A glutamine projects from a helix of a cyanobacterial GNAT family N-acetyltransferase, close to the strand that begins the chain. This surface was the target for a nanobody, which was mutated one candidate at a time, each being compared with the working design, the best obtained up to that point. All structures and binding effects described here were computed, and none was measured in a laboratory.

The target sequence was: MEETIRIRAINRQDWDRVLKGFEAQNMQQVLEVVRSDGQKAGTICESQDGKCYVNGHPETDYASLQAAATALMKGEAES

The starting nanobody, numbered sequentially and not by an antibody scheme, was: QVQLQESGGGLVQPGGSLRLSCAASGTISNIDLTGWYRQAPGKERELVASILGNGLVAYAESVEGRFTISRDNVKNTLYLQMNSLKPEDTAMYYCRDSKTQSWGQGTQVTVSS

Backbone model:
Amino acid sequence: MEETIRIRAINRQDWDRVLKGFEAQNMQQVLEVVRSDGQKAGTICESQDGKCYVNGHPETDYASLQAAATALMKGEAES
Amino acid sequence: QVQLQESGGGLVQPGGSLRLSCAASGTISNIDLTGWYRQAPGKERELVASILGNGLVAYAESVEGRFTISRDNVKNTLYLQMNSLKPEDTAMYYCRDSKTQSWGQGTQVTVSS
């Protein structure tokens, strides 16, 4: 079974407003993840060194945006 | 040595379709092809589509509903079916090996009347 999600890049000038627990200058991508029903699932980001995160959770890094998005979709960032 | 080889690009009219392929050539080990990216002149590289695992697939909002990513695990080949192409889709398209973080040389897609 395959669920399709949408990824939307967040404009760089908005990164300071959107990021929680991260410095914009340390990031190279900030992406909004949108569920198939149109609801926003959350935000993921990738630092300059290639580590990836769910926004608001700098304590847990992921090896890829793929892994961060998967964690977000499982609801780990909701707690 | 391993080289990633994109193919299938070309010049098409708006509304047309193309199918991109990405395969590794040479001695293959530990290759994991999961995503397509693109870069238009003067712009940053952007994610177009990625297989995320666990039954999840991601698309950039601008291509959702028009592009389909797929993978043939027997051939270890990644595909991108691009339908309803628009001039805004004009870019160099790259696949990425997520294991080595390597990029291919790219295949040009040009959508112009």
């Amino acid at each position: 079974m395959e669920e399709t999600i949408r990824i939307r890049a967040i404009n760089r000038q908005d990164w300071d407003r959107v990021l929680k627990g991260f410095e914009a200058q340390n990031m190279q991508q900030v992406l909004e993840v949108v569920r198939s029903d149109g609801q926003k699932a959350g935000t993921i980001c990738e630092s300059q060194d290639g580590k990836c995160y769910v926004n608001g959770h700098p304590e847990t890094d992921y090896a890829s945006l793929q892994a961060a998005a998967t964690a977000l979709m499982k609801g780990e960032a909701e707690s | 040595q391993v080289q990633l080889q994109e193919s299938g690009g070309g010049l098409v009219q708006p509304g047309g379709s193309l199918r991109l392929s990405c395969a590794a050539s040479g001695t293959i080990s530990n290759i994991d092809l999961t995503g397509w990216y693109r870069q238009a002149p003067g712009k940053e590289r952007e994610l177009v589509a990625s297989i995320l695992g666990n039954g999840l697939v991601a698309y950039a909002e601008s291509v959702e509903g028009r592009f389909t990513i797929s993978r043939d695990n027997v051939k270890n080949t990644l595909y991108l079916q691009m339908n309803s192409l628009k001039p805004e889709d004009t870019a160099m398209y790259y696949c990425r090996d997520s294991k080595t973080q390597s990029w291919g040389q790219g295949t040009q897609v040009t959508v112009s009347s």

At the outset, the nanobody's CDR2 ran alongside the target's first strand. Binder residues G55, V57, Y59 and E61 made backbone hydrogen bonds with target residues E3, I5 and I7, and E61 also formed a salt bridge with target R8. The glutamine, Q66, lay on the neighbouring helix.

The first candidate carried L52→I, at a CDR2 leucine that packed against target I5. The change seemed to do nothing to predicted binding, and the leucine was kept. The pose shifted and the isoleucine lay against target Q66, so one contact may simply have replaced another.

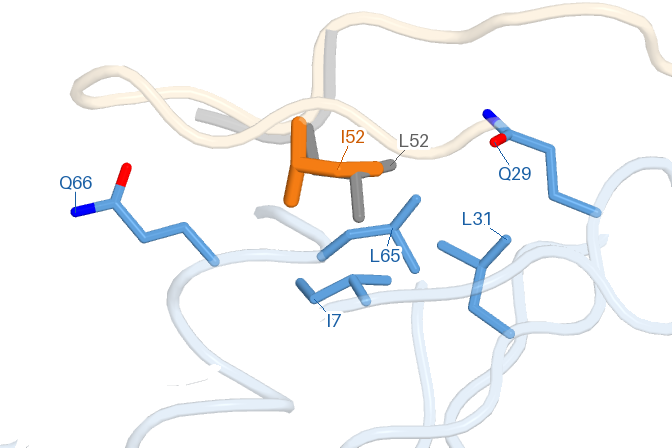
L52→I near target I7, L65 and Q66, with the old binder laid onto the new pose, the old side chain gray, the new one orange and target residues blue. In every panel, a dashed line is a polar contact in that particular model; the text goes by what most predictions agree on, which may be fewer bonds.

L52→R put a long, positively charged side chain in place of the same leucine beside target I5. It was expected to weaken binding and was dropped. The complex could not be modelled reliably, perhaps because a charge was poorly suited to this hydrophobic contact.

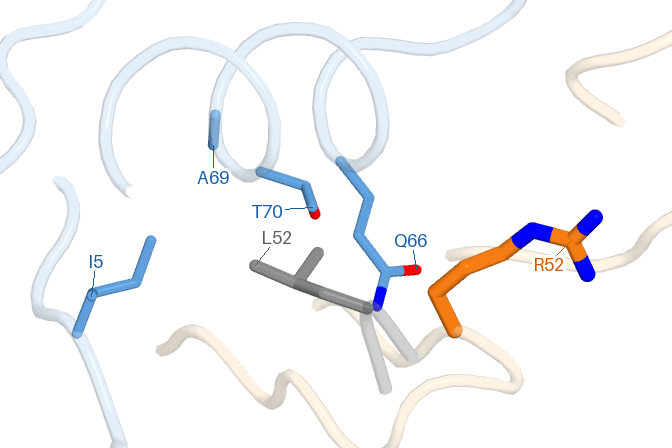
L52→R with target I5, Q66, A69 and T70.

L52→H exchanged that contact with I5 for a polar ring. It yielded a binder predicted to grip the target less firmly than the working design. Again no dependable pose emerged, suggesting that histidine was a poor substitute for an aliphatic chain here.

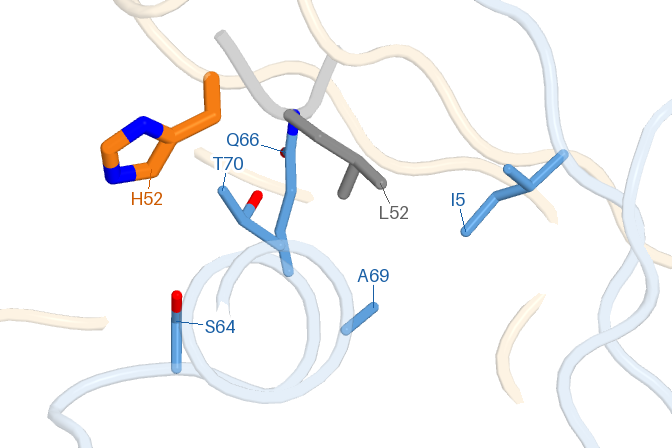
L52→H with target I5, S64, Q66, A69 and T70.

V57→I lengthened a CDR2 residue that touched target E2 and hydrogen-bonded to the backbone of E3 and I5. Taken alone, the variant might well bind as tightly as the working design, according to the prediction, and it was not adopted. Isoleucine made the same contacts, its extra carbon apparently adding little.

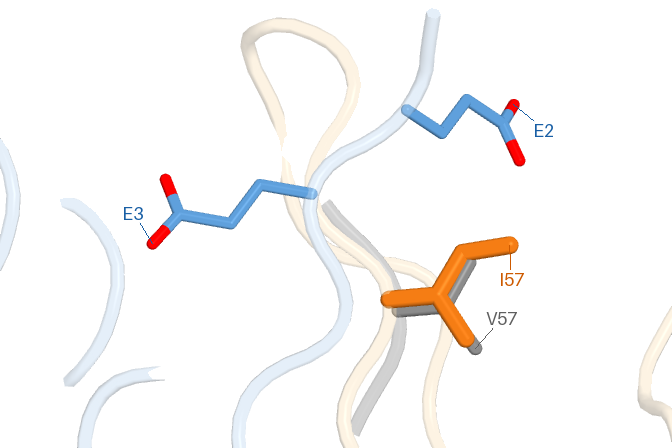
V57→I beside target E2 and E3.

A58→L enlarged the adjacent alanine, which rested on target I5 and I7. Predicted recognition of the target improved, and this candidate became the working design. Leucine met the same two isoleucines and probably filled the space beside them more completely. In the binder's framework, Y37 gained a hydrogen bond to target Q66, and L47 came to pack against that glutamine.

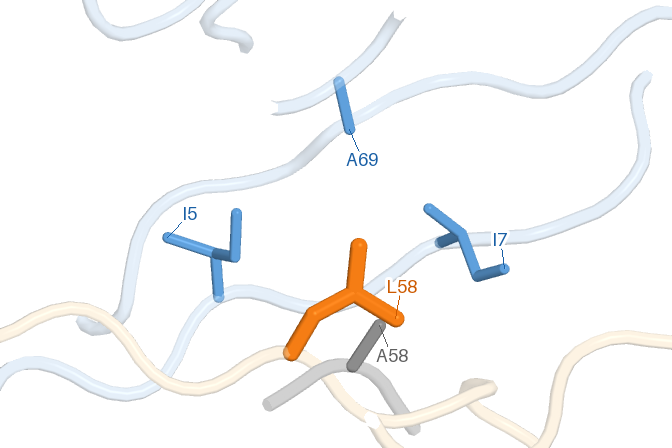
A58→L with target I5, I7 and A69.

L58→M then offered target I5 and I7 an unbranched chain in place of the new leucine. Introducing it brought a decline in predicted binding, so leucine stayed. Methionine reached both residues, and the contacts did not explain the difference, although its greater flexibility may have carried a cost.

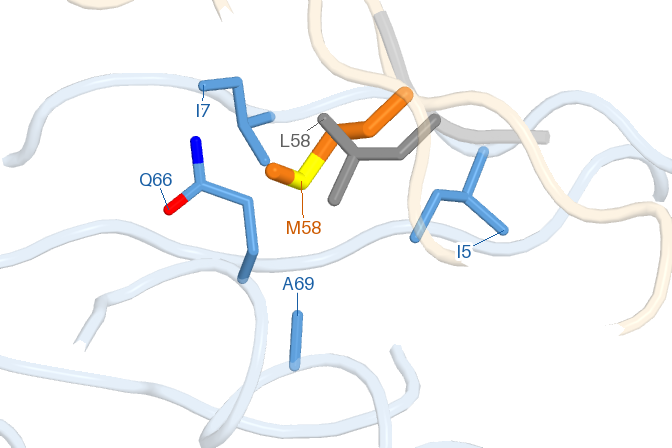
L58→M with target I5, I7, Q66 and A69.

S50→V replaced a small CDR2 serine lying against target Q66. The change seemed to hurt in the model and was rejected. Valine still touched Q66, but binder L47 no longer did, as though the branched side chain had disturbed the packing around the glutamine.

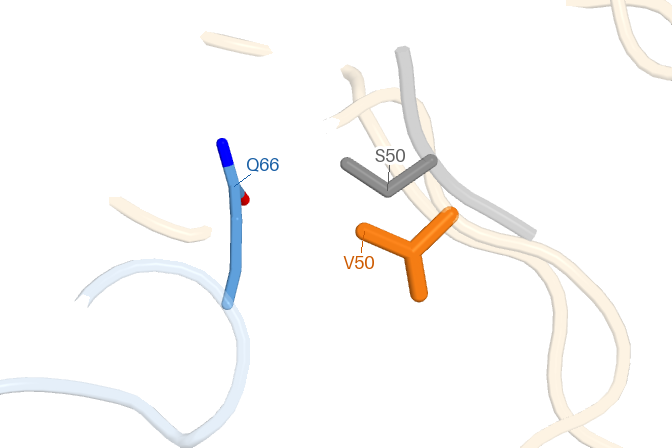
S50→V beside target Q66.

L52→V shortened the leucine, which by then touched both target I5 and Q66. This was expected to weaken binding, and the working design stood. Valine retained only Q66, and although binder S50 gained a hydrogen bond to that residue, L47 lost contact with it. The shorter chain probably could not span strand and helix.

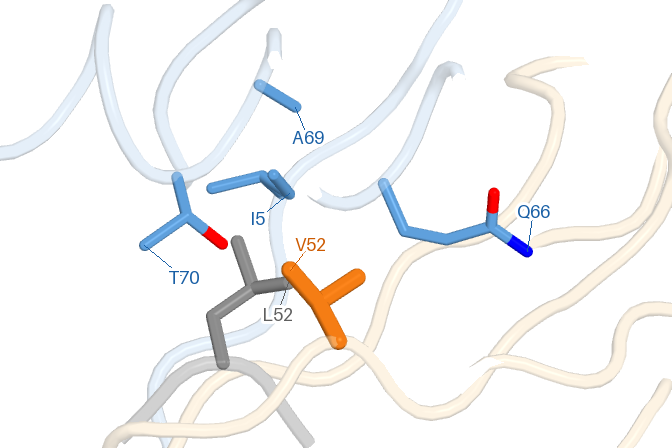
L52→V with target I5, Q66, A69 and T70.

S50→W/L52→D altered both the serine against target Q66 and the leucine against I5 and Q66. The pair yielded a binder predicted to grip far less firmly, and was discarded. No credible pose was obtained. Crowding by tryptophan and burial of a carboxylate were both plausible causes, but could not be separated.

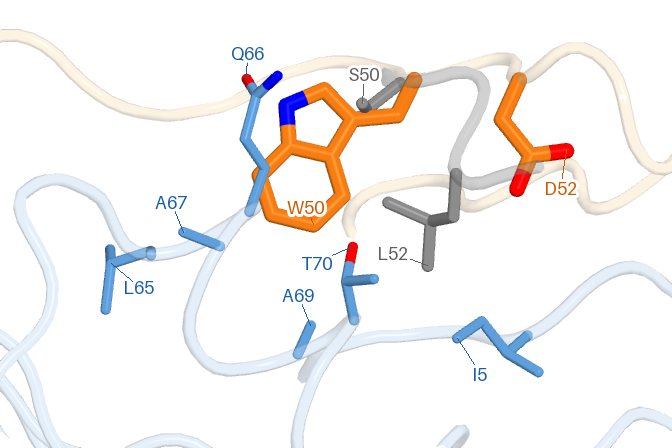
S50→W/L52→D laid onto the earlier design's pose, with target I5 and helix residues including Q66, A69 and T70.

L58→F placed an aromatic ring where leucine met target I5 and I7. On its own, this variant was predicted to bind far less tightly than the working design, which was retained. Its position on the target became uncertain. A space that accepted leucine was presumably too confined for a rigid ring.

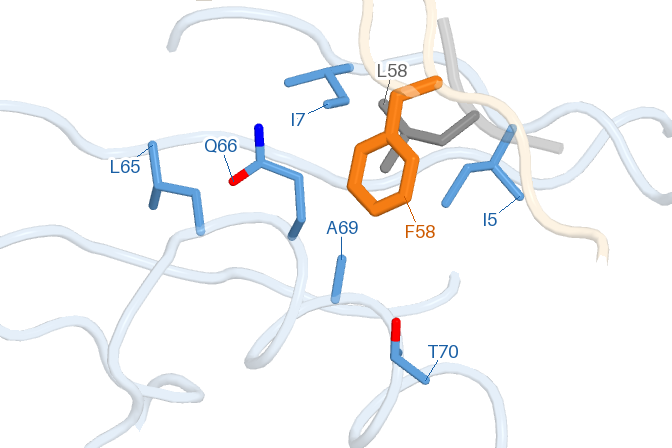
L58→F with target I5, I7, L65, Q66, A69 and T70.

L56→G removed a CDR2 side chain that packed on target E3 and M73. Modelled recognition was about equal to that of the working design, and leucine remained. Glycine only grazed E2 and E3, binder G55 lost its backbone bond to E3, and binder V57 moved its contact from E2 to T4. This edge of the interface appeared tolerant of rearrangement.

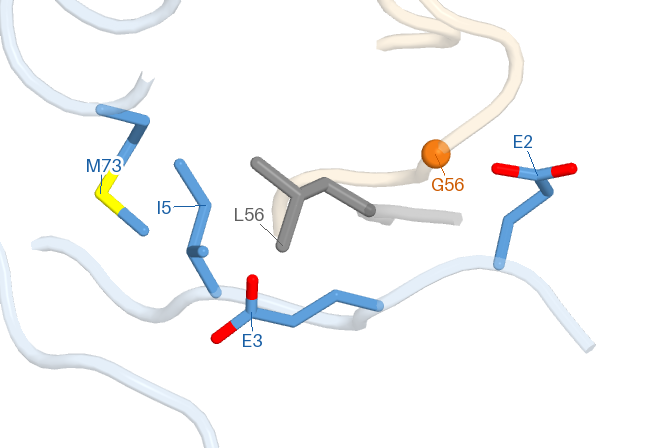
L56→G with target E2, E3, I5 and M73.

T34→N/V57→T combined a mutation at a CDR1 threonine that scarcely reached target Q66 with one at the valine touching E2 and bonded to the target strand. Introducing them gave an improvement in predicted binding, and both were carried forward. N34 remained marginal to Q66, while T57 kept the backbone bonds to E3 and I5 but left E2. The contacts offered no clear explanation, and neither mutation could be credited alone.

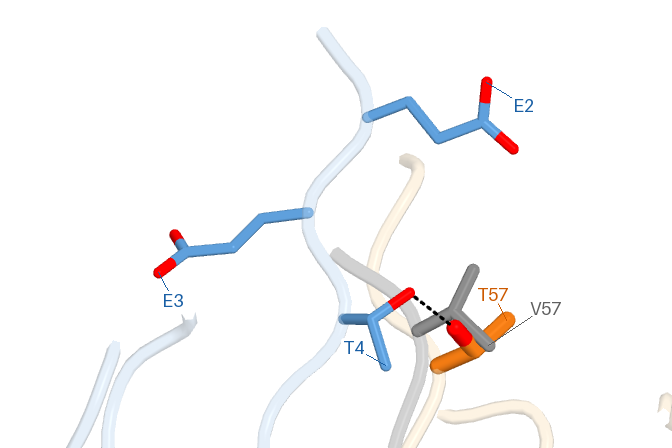
V57→T with target E2, E3 and T4.

L52→I was tried again in this background, where the leucine contacted target I5 and Q66. This time the change seemed to hurt predicted binding greatly, and it was set aside. Isoleucine kept both contacts and added a hydrogen bond involving backbone to target T70, so lost contacts were not the explanation. Branching next to the backbone may have been harder to accommodate once the surrounding residues had changed.

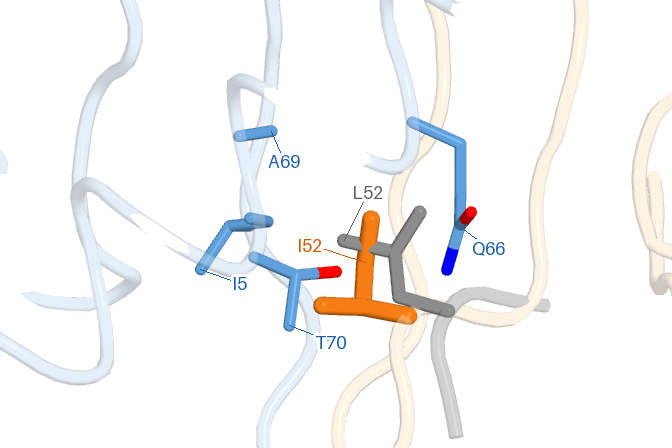
L52→I with target I5, Q66, A69 and T70.

D32→N/S98→D changed one residue in CDR1 and one in CDR3, neither in steady contact with the target. The pair was expected to improve binding and entered the working design. N32 still made no lasting contact, whereas D98 hydrogen-bonded to target S64. Binder Y37 also packed on Q66, and binder R96 bonded to the backbone of A63. A carboxylate is a good partner for a serine hydroxyl, but the aspartate's share of the gain was not isolated.

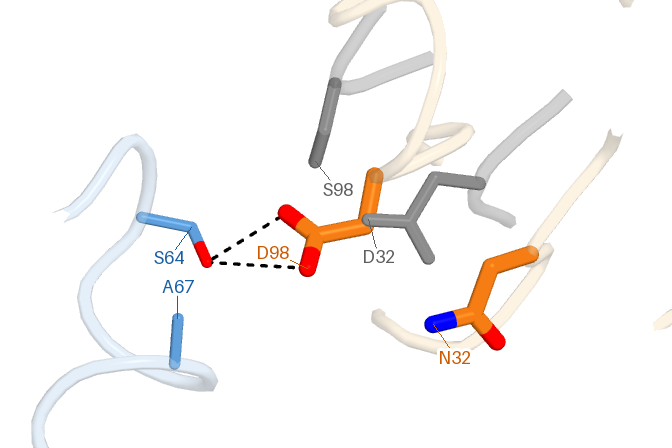
D32→N/S98→D with target S64 and A67.

R96→T shortened the CDR3 arginine that had just bonded to the backbone of target A63. It yielded a binder predicted to grip more firmly and was adopted. Threonine hydrogen-bonded to target Q66 instead, while binder S50 ceased to pack there. A short hydroxyl-bearing side chain may have suited the glutamine's amide while costing less to immobilize than arginine.

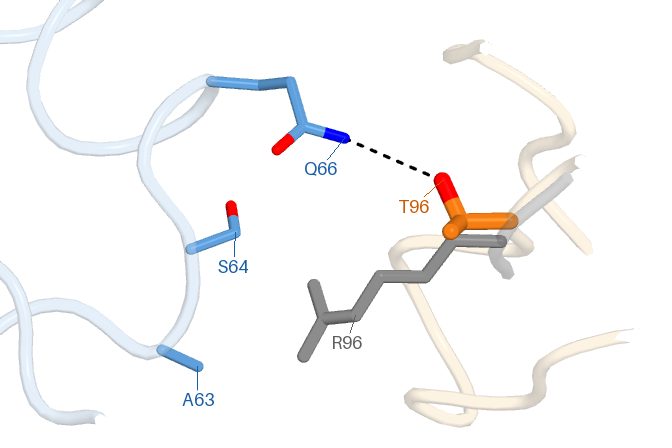
R96→T with target A63, S64 and Q66.

L52→E introduced a negative charge at the leucine, which now touched only target Q66. Taken alone, the variant was modelled as binding far less tightly than the working design, and was not kept. Glutamate still lay against Q66, binder S50 bonded to that glutamine, and binder L56 gained contacts with I5 and T70. However, binder Y37 lost both its interactions with Q66, and R45 lost a hydrogen bond to target Q29. Accommodating the charge had probably pulled the framework out of place.

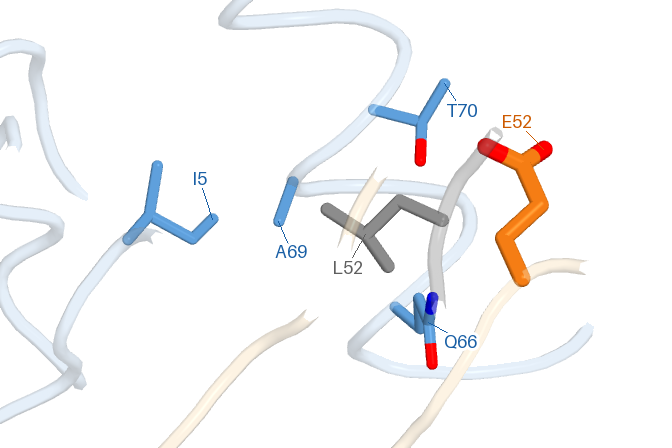
L52→E with target I5, Q66, A69 and T70.

T57→W set a large ring on a residue that engaged target E3 and I5 only through its backbone. Predicted recognition was improved over the working design, and the mutation was retained. Tryptophan preserved both bonds and packed on target E2 and T4, probably covering more of the strand's exposed face than the smaller residues could.

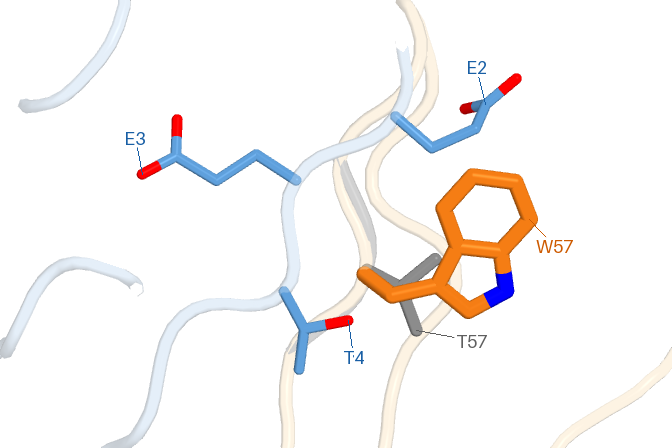
T57→W with target E2, E3 and T4.

This last candidate was the best overall. It carried D32→N/T34→N/V57→W/A58→L/R96→T/S98→D, had a confidently modelled interface, and was predicted to bind far better than the starting nanobody.

Its sequence was: QVQLQESGGGLVQPGGSLRLSCAASGTISNINLNGWYRQAPGKERELVASILGNGLWLYAESVEGRFTISRDNVKNTLYLQMNSLKPEDTAMYYCTDDKTQSWGQGTQVTVSS

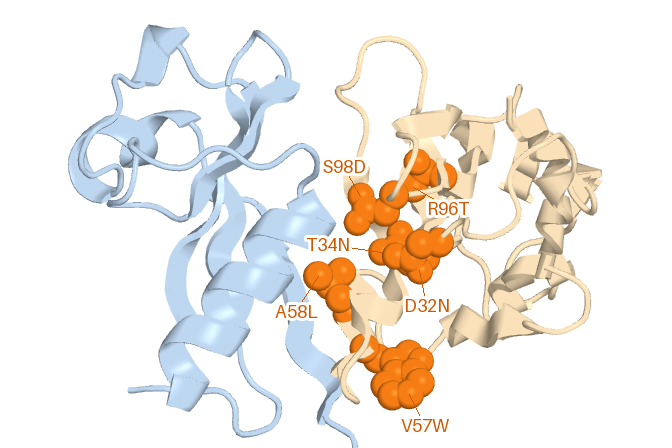
The final complex, with the target pale blue, the binder pale orange and side chains that differ from the start shown as orange spheres.

Taken together, the predictions favored a binder that paired its backbone with target E3, I5 and I7 through positions 55, 57, 59 and 61, with glutamates at 61 and 64 meeting the target's arginines R6 and R8. Along this strand, they preferred leucine at 58 against I5 and I7, and a broad aromatic side chain at 57 over E2 and T4. The side chain at 56 mattered little.

On the helix, they favored surrounding target Q66 with packing from binder Y37, L47 and L52 and hydrogen bonds from Y37 and N34. Threonine was preferred to arginine at 96, and aspartate at 98 supplied a partner for target S64, although N34 and D98 were each introduced only as part of a pair. The choices to avoid, by these predictions, were methionine and especially phenylalanine at 58, side chains bulkier than serine at 50, and charged, polar or β-branched residues at 52, where nothing tried improved on leucine.